Designing a minibinder against a viral CRAL-TRIO domain protein

The target, a CRAL-TRIO domain-containing protein from a viral metagenome: MNGIIVDKNIMTIDIITLLNLRSNNISDNTIINHISSFLQSINVLIINIGKTLTISKIEKNLSFIKKIAIMFYSFQDLNIKSCKLINTPSSFSSIFKFVKPLLTKNALDVIEFEAAPKSECLF

The starting design, an 88-residue minibinder: NNFSSKLILKIIGLIFIILVIQMVLDEDPVSEEKVDEAIKVSEKIERVFDVSKSELIAILEELLKRSKSKRQRDILRRFLKEIEKESQ

In silico complex, binder last:
Amino acid sequence: MNGIIVDKNIMTIDIITLLNLRSNNISDNTIINHISSFLQSINVLIINIGKTLTISKIEKNLSFIKKIAIMFYSFQDLNIKSCKLINTPSSFSSIFKFVKPLLTKNALDVIEFEAAPKSECLF
Amino acid sequence: NNFSSKLILKIIGLIFIILVIQMVLDEDPVSEEKVDEAIKVSEKIERVFDVSKSELIAILEELLKRSKSKRQRDILRRFLKEIEKESQ
Repeated sequence: MNGIIVDKNIMTIDIITLLNLRSNNISDNTIINHISSFLQSINVLIINIGKTLTISKIEKNLSFIKKIAIMFYSFQDLNIKSCKLINTPSSFSSIFKFVKPLLTKNALDVIEFEAAPKSECLF
Repeated sequence: NNFSSKLILKIIGLIFIILVIQMVLDEDPVSEEKVDEAIKVSEKIERVFDVSKSELIAILEELLKRSKSKRQRDILRRFLKEIEKESQ
């Protein structure tokens, strides 16, 4: 499926290409089922944001992005150990560092693995 | 696990809000229509992903602190004004 590349234990999702599948009349369930079929066999997730992602594209697909987020969380046996965002805007990582302490105050421990390199879970 | 679901949604929401704001700040020149679009979409993400107004304001204030130019500060102040107007 375009926008989803699985190589052994690594899944790469190209956000722009994935959202274009919906514009080409591929159903949300078809896309979600495809991603779900790999979730138990992967332990690294790479999310390619892409420099050509637009505000309009994000807006038109907000409900779908939410469905994807819920799918990743709802998996009981998720083996993902690392999540990396690539091709983000230049200051994104420094702003995200500011956001992490806000999340830690909500009693979630996942982000505290940041002492190691970005090979830990996304958050 | 339900609290974890809400936290993941909030994290994804914050990521996309930062992306939307950065898209506007990185474009020079940027049209007022695009700034208006970004404000509207940021508020929509806030609602869809259950991001709090205080969290959105905190991001905008941090971006103001880091802003490189008067143009970026003016955009961010306009964002803050609109977000505070919608705080109900």

The binder's first helix lies along a largely hydrophobic target surface that includes Ile65, Phe92 and Phe96. Its second helix covers the target's Ile55, Glu59, Leu62 and Lys66, and its third reaches the target's Ile95 and Phe98. Every structure and outcome here is computed, with no binding experiment behind it.

1. Do phenylalanine 16 to isoleucine, glutamate 37 to leucine and arginine 66 to tyrosine make a better binder? Prediction: no, a worse one. Position 16 trades the target's Ile58 and Ile65 for Leu62, and position 66 gives up a hydrogen bond to target Ser94. These losses may outweigh removing a negative charge beside target Glu59.

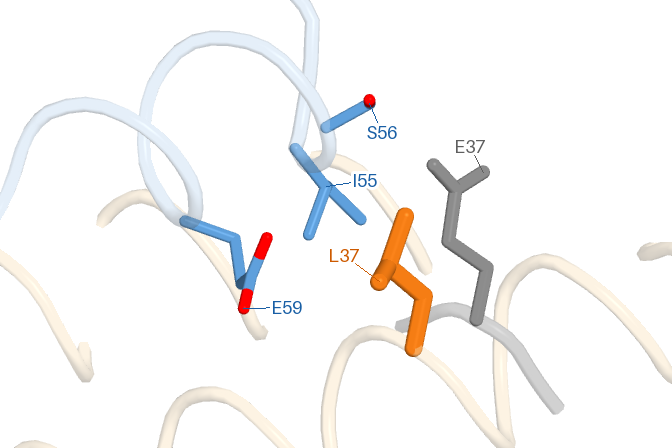
Glutamate 37 to leucine beside Ile55, Ser56 and Glu59, with the old side chain gray, the new one orange and the target blue. Throughout, dashed lines are the polar contacts of just the one model drawn; some don't hold up in repeat predictions, and the text doesn't count them.

2. How does the variant with phenylalanine 49 to valine and arginine 66 to valine fare against the running best? Prediction: far worse. The phenylalanine rests against target Ile65 and Lys66, whereas Val49 only grazes Ala69. Val66 has no lasting contact, so both replacements seem too short.

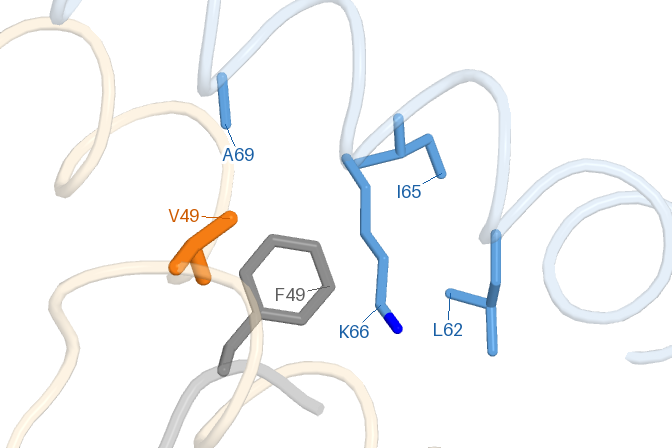
Phenylalanine 49 to valine near target Leu62, Ile65, Lys66 and Ala69.

3. Is complex formation favoured by glutamate 37 to arginine with alanine 38 to lysine? Prediction: strongly disfavoured. Both original residues lie by target Ile55, but the variant cannot be placed reliably, leaving no new contacts to explain the result.

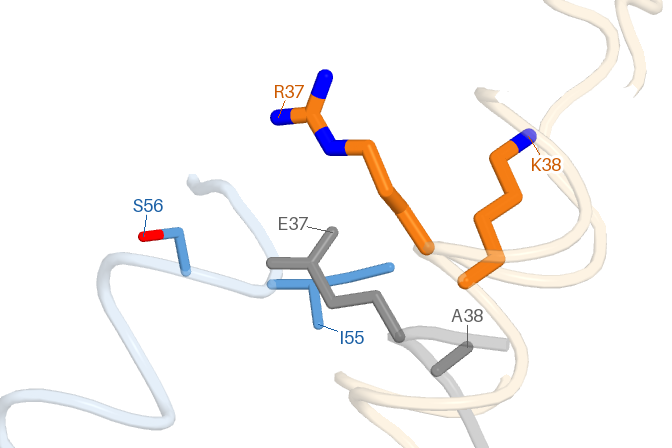
Glutamate 37 to arginine and alanine 38 to lysine, overlaid on the earlier pose by target Ile55 and Ser56.

4. Should isoleucine 8 to glycine, methionine 23 to isoleucine and glutamate 37 to lysine go into affinity maturation? Prediction: yes, they seem to boost binding, and this variant becomes the running best. Lys37 replaces a like-charge encounter with a salt bridge to target Glu59. Gly8 mostly lets go of target Tyr73, and Ile23 keeps only target Ile55. The charge reversal is a plausible cause, though it is not tested alone.

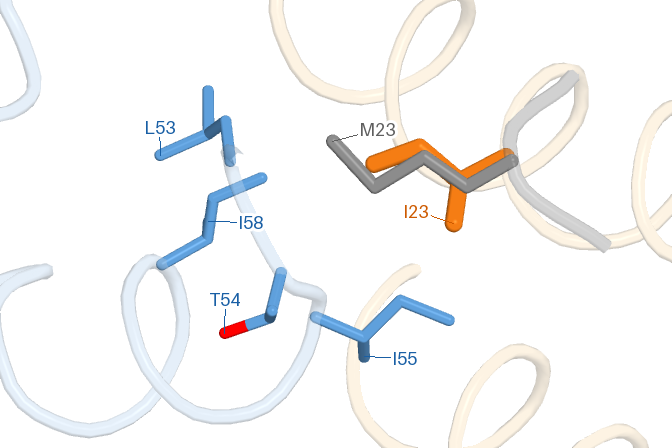
Methionine 23 to isoleucine near target Leu53, Thr54, Ile55 and Ile58.

5. Do lysine 37 to arginine and phenylalanine 49 to tryptophan improve the binder? Prediction: no, they make it much worse. Arg37 keeps the charge but loses the salt bridge to target Glu59. Trp49 adds target Ala69 to its neighbours, so more contact need not mean a better fit.

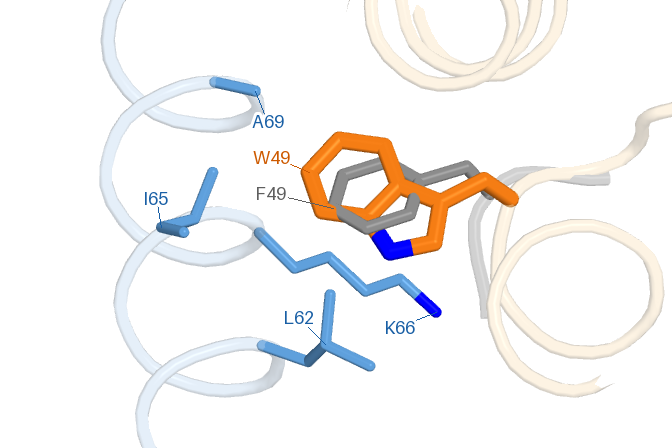
Phenylalanine 49 to tryptophan beside target Ile65, Lys66 and Ala69.

6. How do isoleucine 11 to leucine, phenylalanine 49 to glycine and glutamate 55 to aspartate fare? Prediction: far worse, with no dependable binding arrangement. Glycine removes the ring that covers target Ile65 and Lys66 and tends to weaken helices, making it the likeliest suspect.

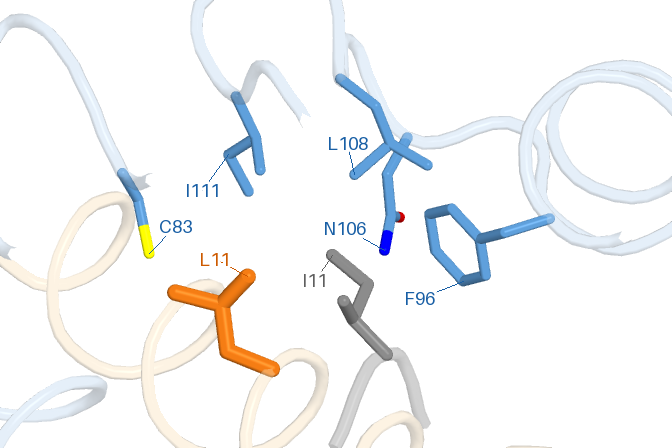
Isoleucine 11 to leucine, overlaid on the earlier pose near target Phe96 and Ile111.

7. Is the complex favoured by isoleucine 18 to glutamate, leucine 19 to aspartate and lysine 37 to tyrosine? Prediction: disfavoured. Glu18 hydrogen-bonds to target Ser91 but leaves Ile95 and Phe96, while Asp19 leaves target Ile49 and Phe92. Tyr37 reduces the salt bridge to a hydrogen bond. Putting acids against a nonpolar surface is probably costly.

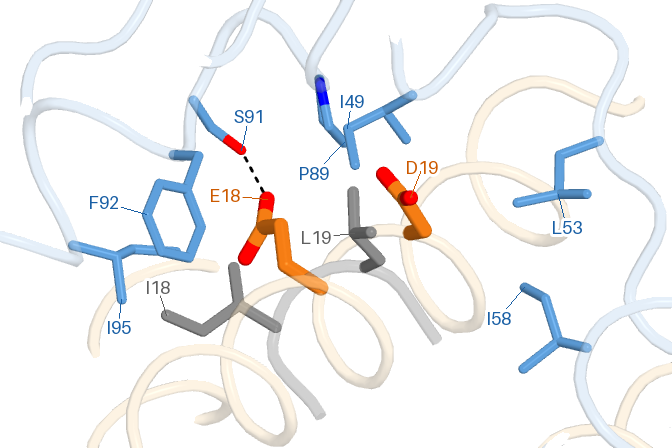
Isoleucine 18 to glutamate and leucine 19 to aspartate near target Ile49, Pro89, Ser91 and Phe92.

8. Should leucine 7 to alanine, valine 24 to leucine and isoleucine 59 to methionine be taken forward? Prediction: no, they seem to undermine binding. Positions 7 and 24 remain marginal, and Met59 still meets target Val99. These contacts explain little, although hydrogen bonds to target Ser90 and Ser94 disappear elsewhere.

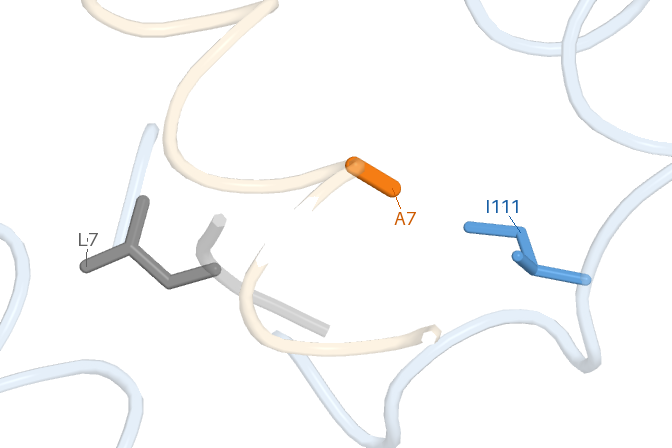
Leucine 7 to alanine near target Ile111, with the old binder overlaid on the new pose.

9. Do glutamine 22 to serine and leucine 63 to alanine make a better binder? Prediction: yes, and this variant becomes the running best. Position 22 moves its hydrogen bond from the target backbone at Ser90 to that at Phe92, and position 63 shifts from target Ile95 to Phe98. The binder's Leu25 and Asp26 gain packing on target Ser91 and Pro89, respectively, suggesting that smaller side chains let the helix settle closer.

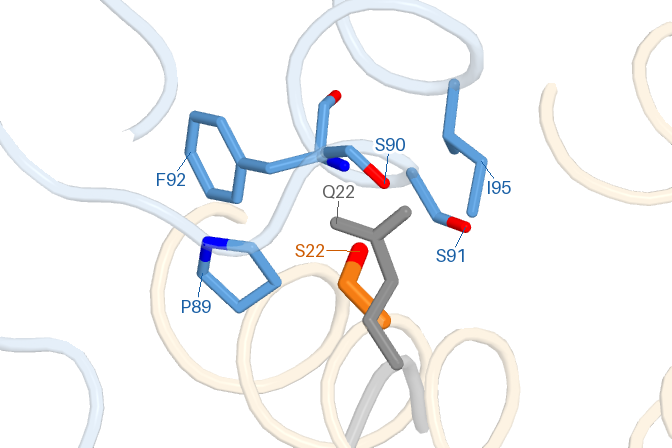
Glutamine 22 to serine beside target Pro89, Ser90, Ser91 and Phe92.

10. How do leucine 7 to lysine, isoleucine 21 to valine and serine 69 to threonine compare with the running best? Prediction: about equally. Lys7 loosens a contact with target Thr104, position 21 still only brushes target Ile95, and position 69 has no steady partner. All three look peripheral.

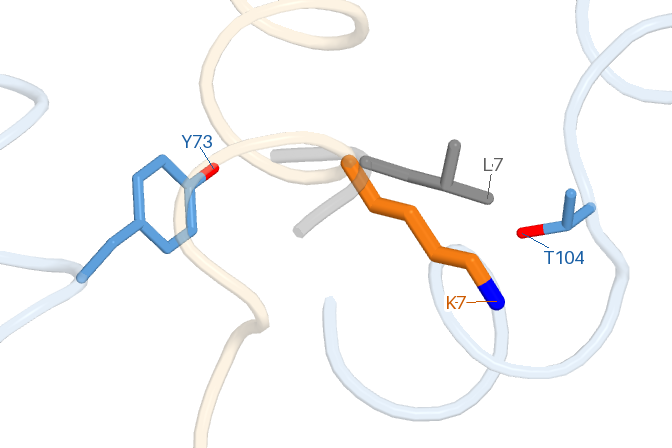
Leucine 7 to lysine near target Tyr73 and Thr104.

11. Is complex formation favoured or disfavoured by phenylalanine 16 to valine, isoleucine 18 to lysine and phenylalanine 49 to leucine? Prediction: neither, although the binder shifts position. Val16 largely withdraws from target Ile65, but Leu49 still covers Ile65 and Lys66. Lys18 lies against target Phe92 and Phe96, perhaps using its long hydrocarbon stem.

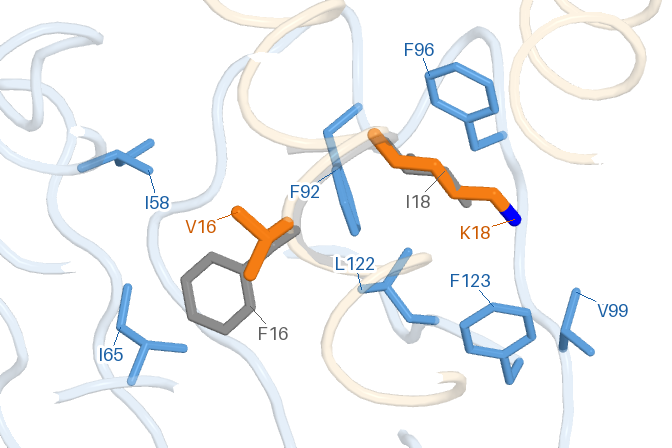
Isoleucine 18 to lysine and phenylalanine 16 to valine near target Ile58, Ile65, Phe92 and Phe96.

12. Should leucine 7 to methionine and leucine 25 to aspartate go into affinity maturation? Prediction: optional, as binding seems unaffected. Met7 loses target Thr104, while Asp25 adds a hydrogen bond to target Ser91, a polar neighbour that can accommodate an acid.

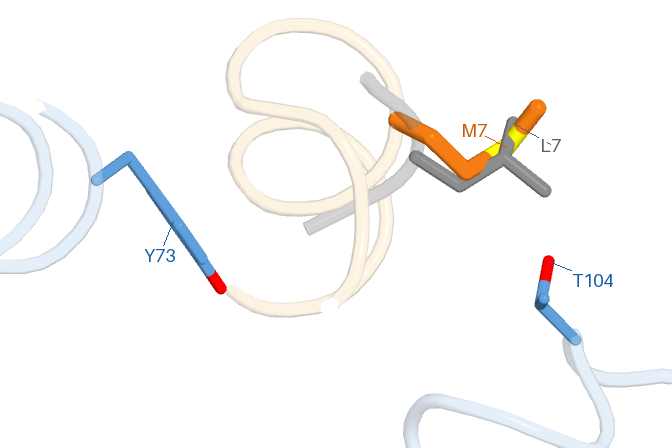
Leucine 7 to methionine near target Tyr73 and Thr104.

13. Do isoleucine 11 to tyrosine, isoleucine 23 to valine and aspartate 26 to serine improve the binder? Prediction: no, it is much the same. Tyr11 gains a hydrogen bond to target Asn106, and Val23 retains target Ile55. Ser26 preserves the hydrogen bonds to target Ser90 and Ser91, so these apparently need no charge.

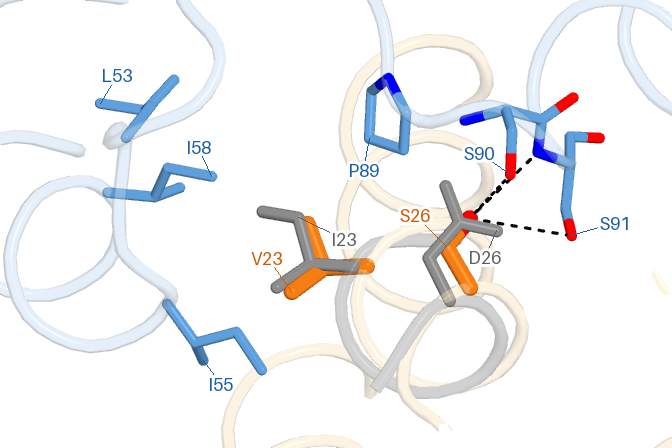
Aspartate 26 to serine and isoleucine 23 to valine near target Ile55, Pro89, Ser90 and Ser91.

14. How do leucine 14 to methionine and isoleucine 21 to leucine fare? Prediction: about as well as the running best. Met14 eases away from target Leu103, and Leu21, like isoleucine, just skims target Ile95. Both stay hydrophobic, and little else changes.

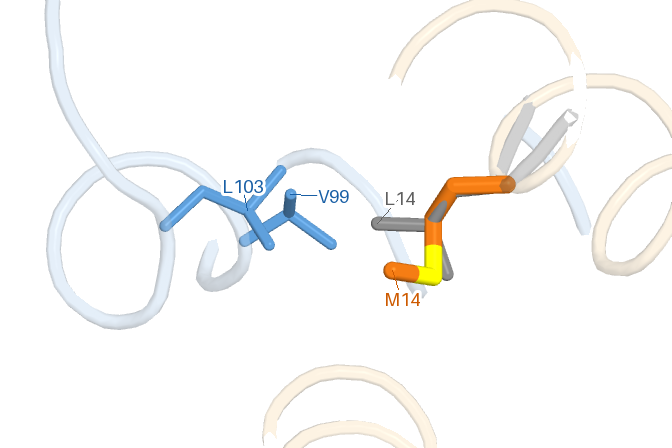
Leucine 14 to methionine near target Val99 and Leu103.

15. Is the complex favoured by serine 5 to glutamate, phenylalanine 16 to leucine and arginine 66 to histidine? Prediction: formation is essentially unaffected. Glu5 stays at the fringe, and His66 keeps target Phe98. Leu16 meets target Ile58 and Ile65, so an aromatic ring seems unnecessary there.

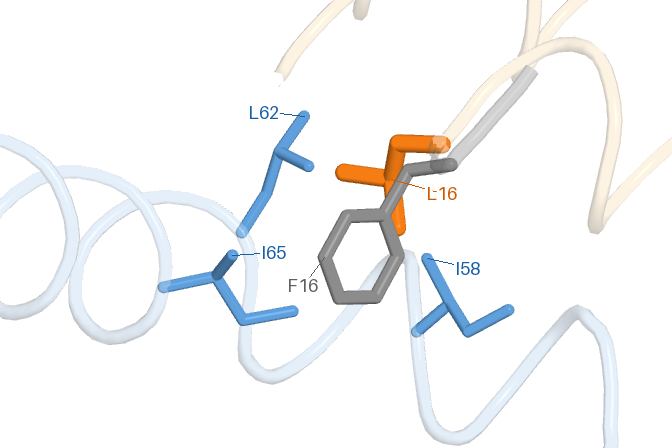
Phenylalanine 16 to leucine beside target Ile58, Leu62 and Ile65.

16. Should isoleucine 18 to valine and arginine 66 to glutamate be taken forward? Prediction: optional, with binding about level. Val18 keeps target Phe92 and Ile95 and adds Phe96. Glu66 forms a salt bridge with target Lys97, yet the variant gains nothing overall, perhaps because water competes for that pair.

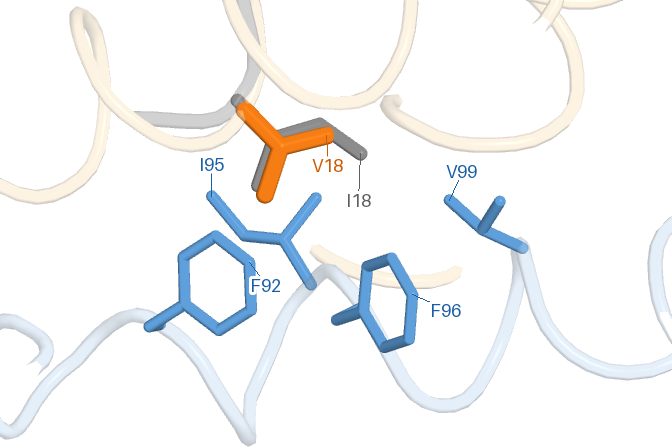
Isoleucine 18 to valine among target Phe92, Ile95, Phe96 and Val99.

17. Do leucine 7 to tyrosine, phenylalanine 16 to leucine and leucine 19 to methionine make a better binder? Prediction: no, a comparable one. Tyr7 moves from target Thr104 to Lys105, and Leu16 holds target Ile65. Met19 loses target Ile58 but keeps Ile49, Pro89 and Phe92, as suits a flexible nonpolar chain.

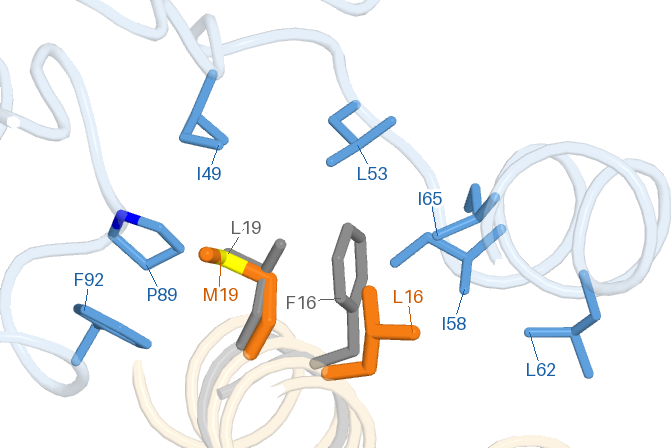
Leucine 19 to methionine and phenylalanine 16 to leucine near target Ile49, Ile65, Pro89 and Phe92.

18. How do aspartate 26 to glutamate and phenylalanine 49 to aspartate fare? Prediction: far worse, and the binder finds no reliable placement. The longer Glu26 may disrupt the hydrogen bonds to target Ser90 and Ser91, while Asp49 would bring a charge against target Ile65. Either could be responsible.

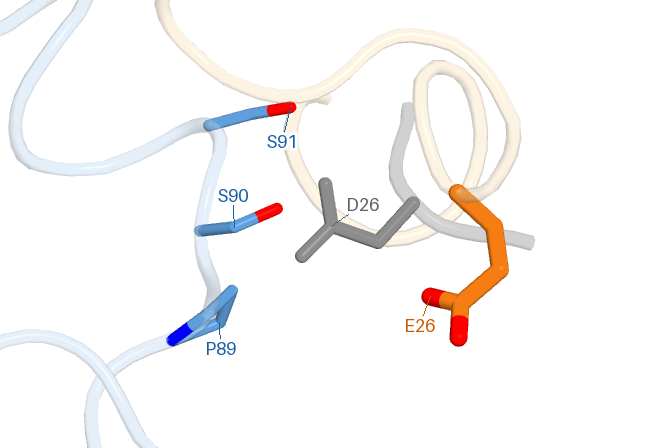
Aspartate 26 to glutamate, overlaid on the earlier pose by target Pro89, Ser90 and Ser91.

The best design overall is variant 9: NNFSSKLGLKIIGLIFIILVISIVLDEDPVSEEKVDKAIKVSEKIERVFDVSKSELIAILEEALKRSKSKRQRDILRRFLKEIEKESQ

It carries Gly8, Ser22, Ile23, Lys37 and Ala63, and is predicted to bind better than the start, through a confidently modelled interface.

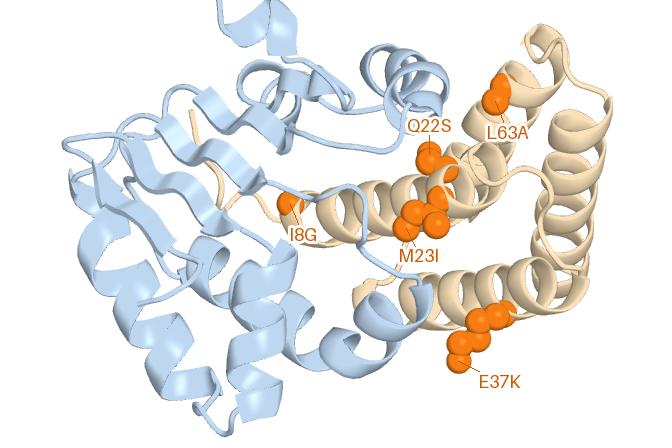
The final complex, with the target pale blue, the binder pale orange and side chains that differ from the start as orange spheres.

What does this target want? The predictions favour a hydrophobic first helix, with binder positions 15, 18 and 19 around target Phe92 and position 16 against target Ile65. Position 18 can accept valine or lysine and position 19 methionine, but the variant with acids at both loses ground. At position 49 they favour phenylalanine, with leucine tolerated. Every variant with valine, tryptophan, glycine or aspartate there fares far worse, though always alongside other substitutions.

Around this core, the predictions favour lysine at binder position 37, facing target Glu59, while both variants with arginine there do badly. They also favour short polar side chains at the target's Pro89 to Phe92 stretch: serine at binder position 22, which arrives together with Ala63, and aspartate or serine at 26. Binder positions 7, 21 and 66 accept several side chains in the best design, without a predicted gain.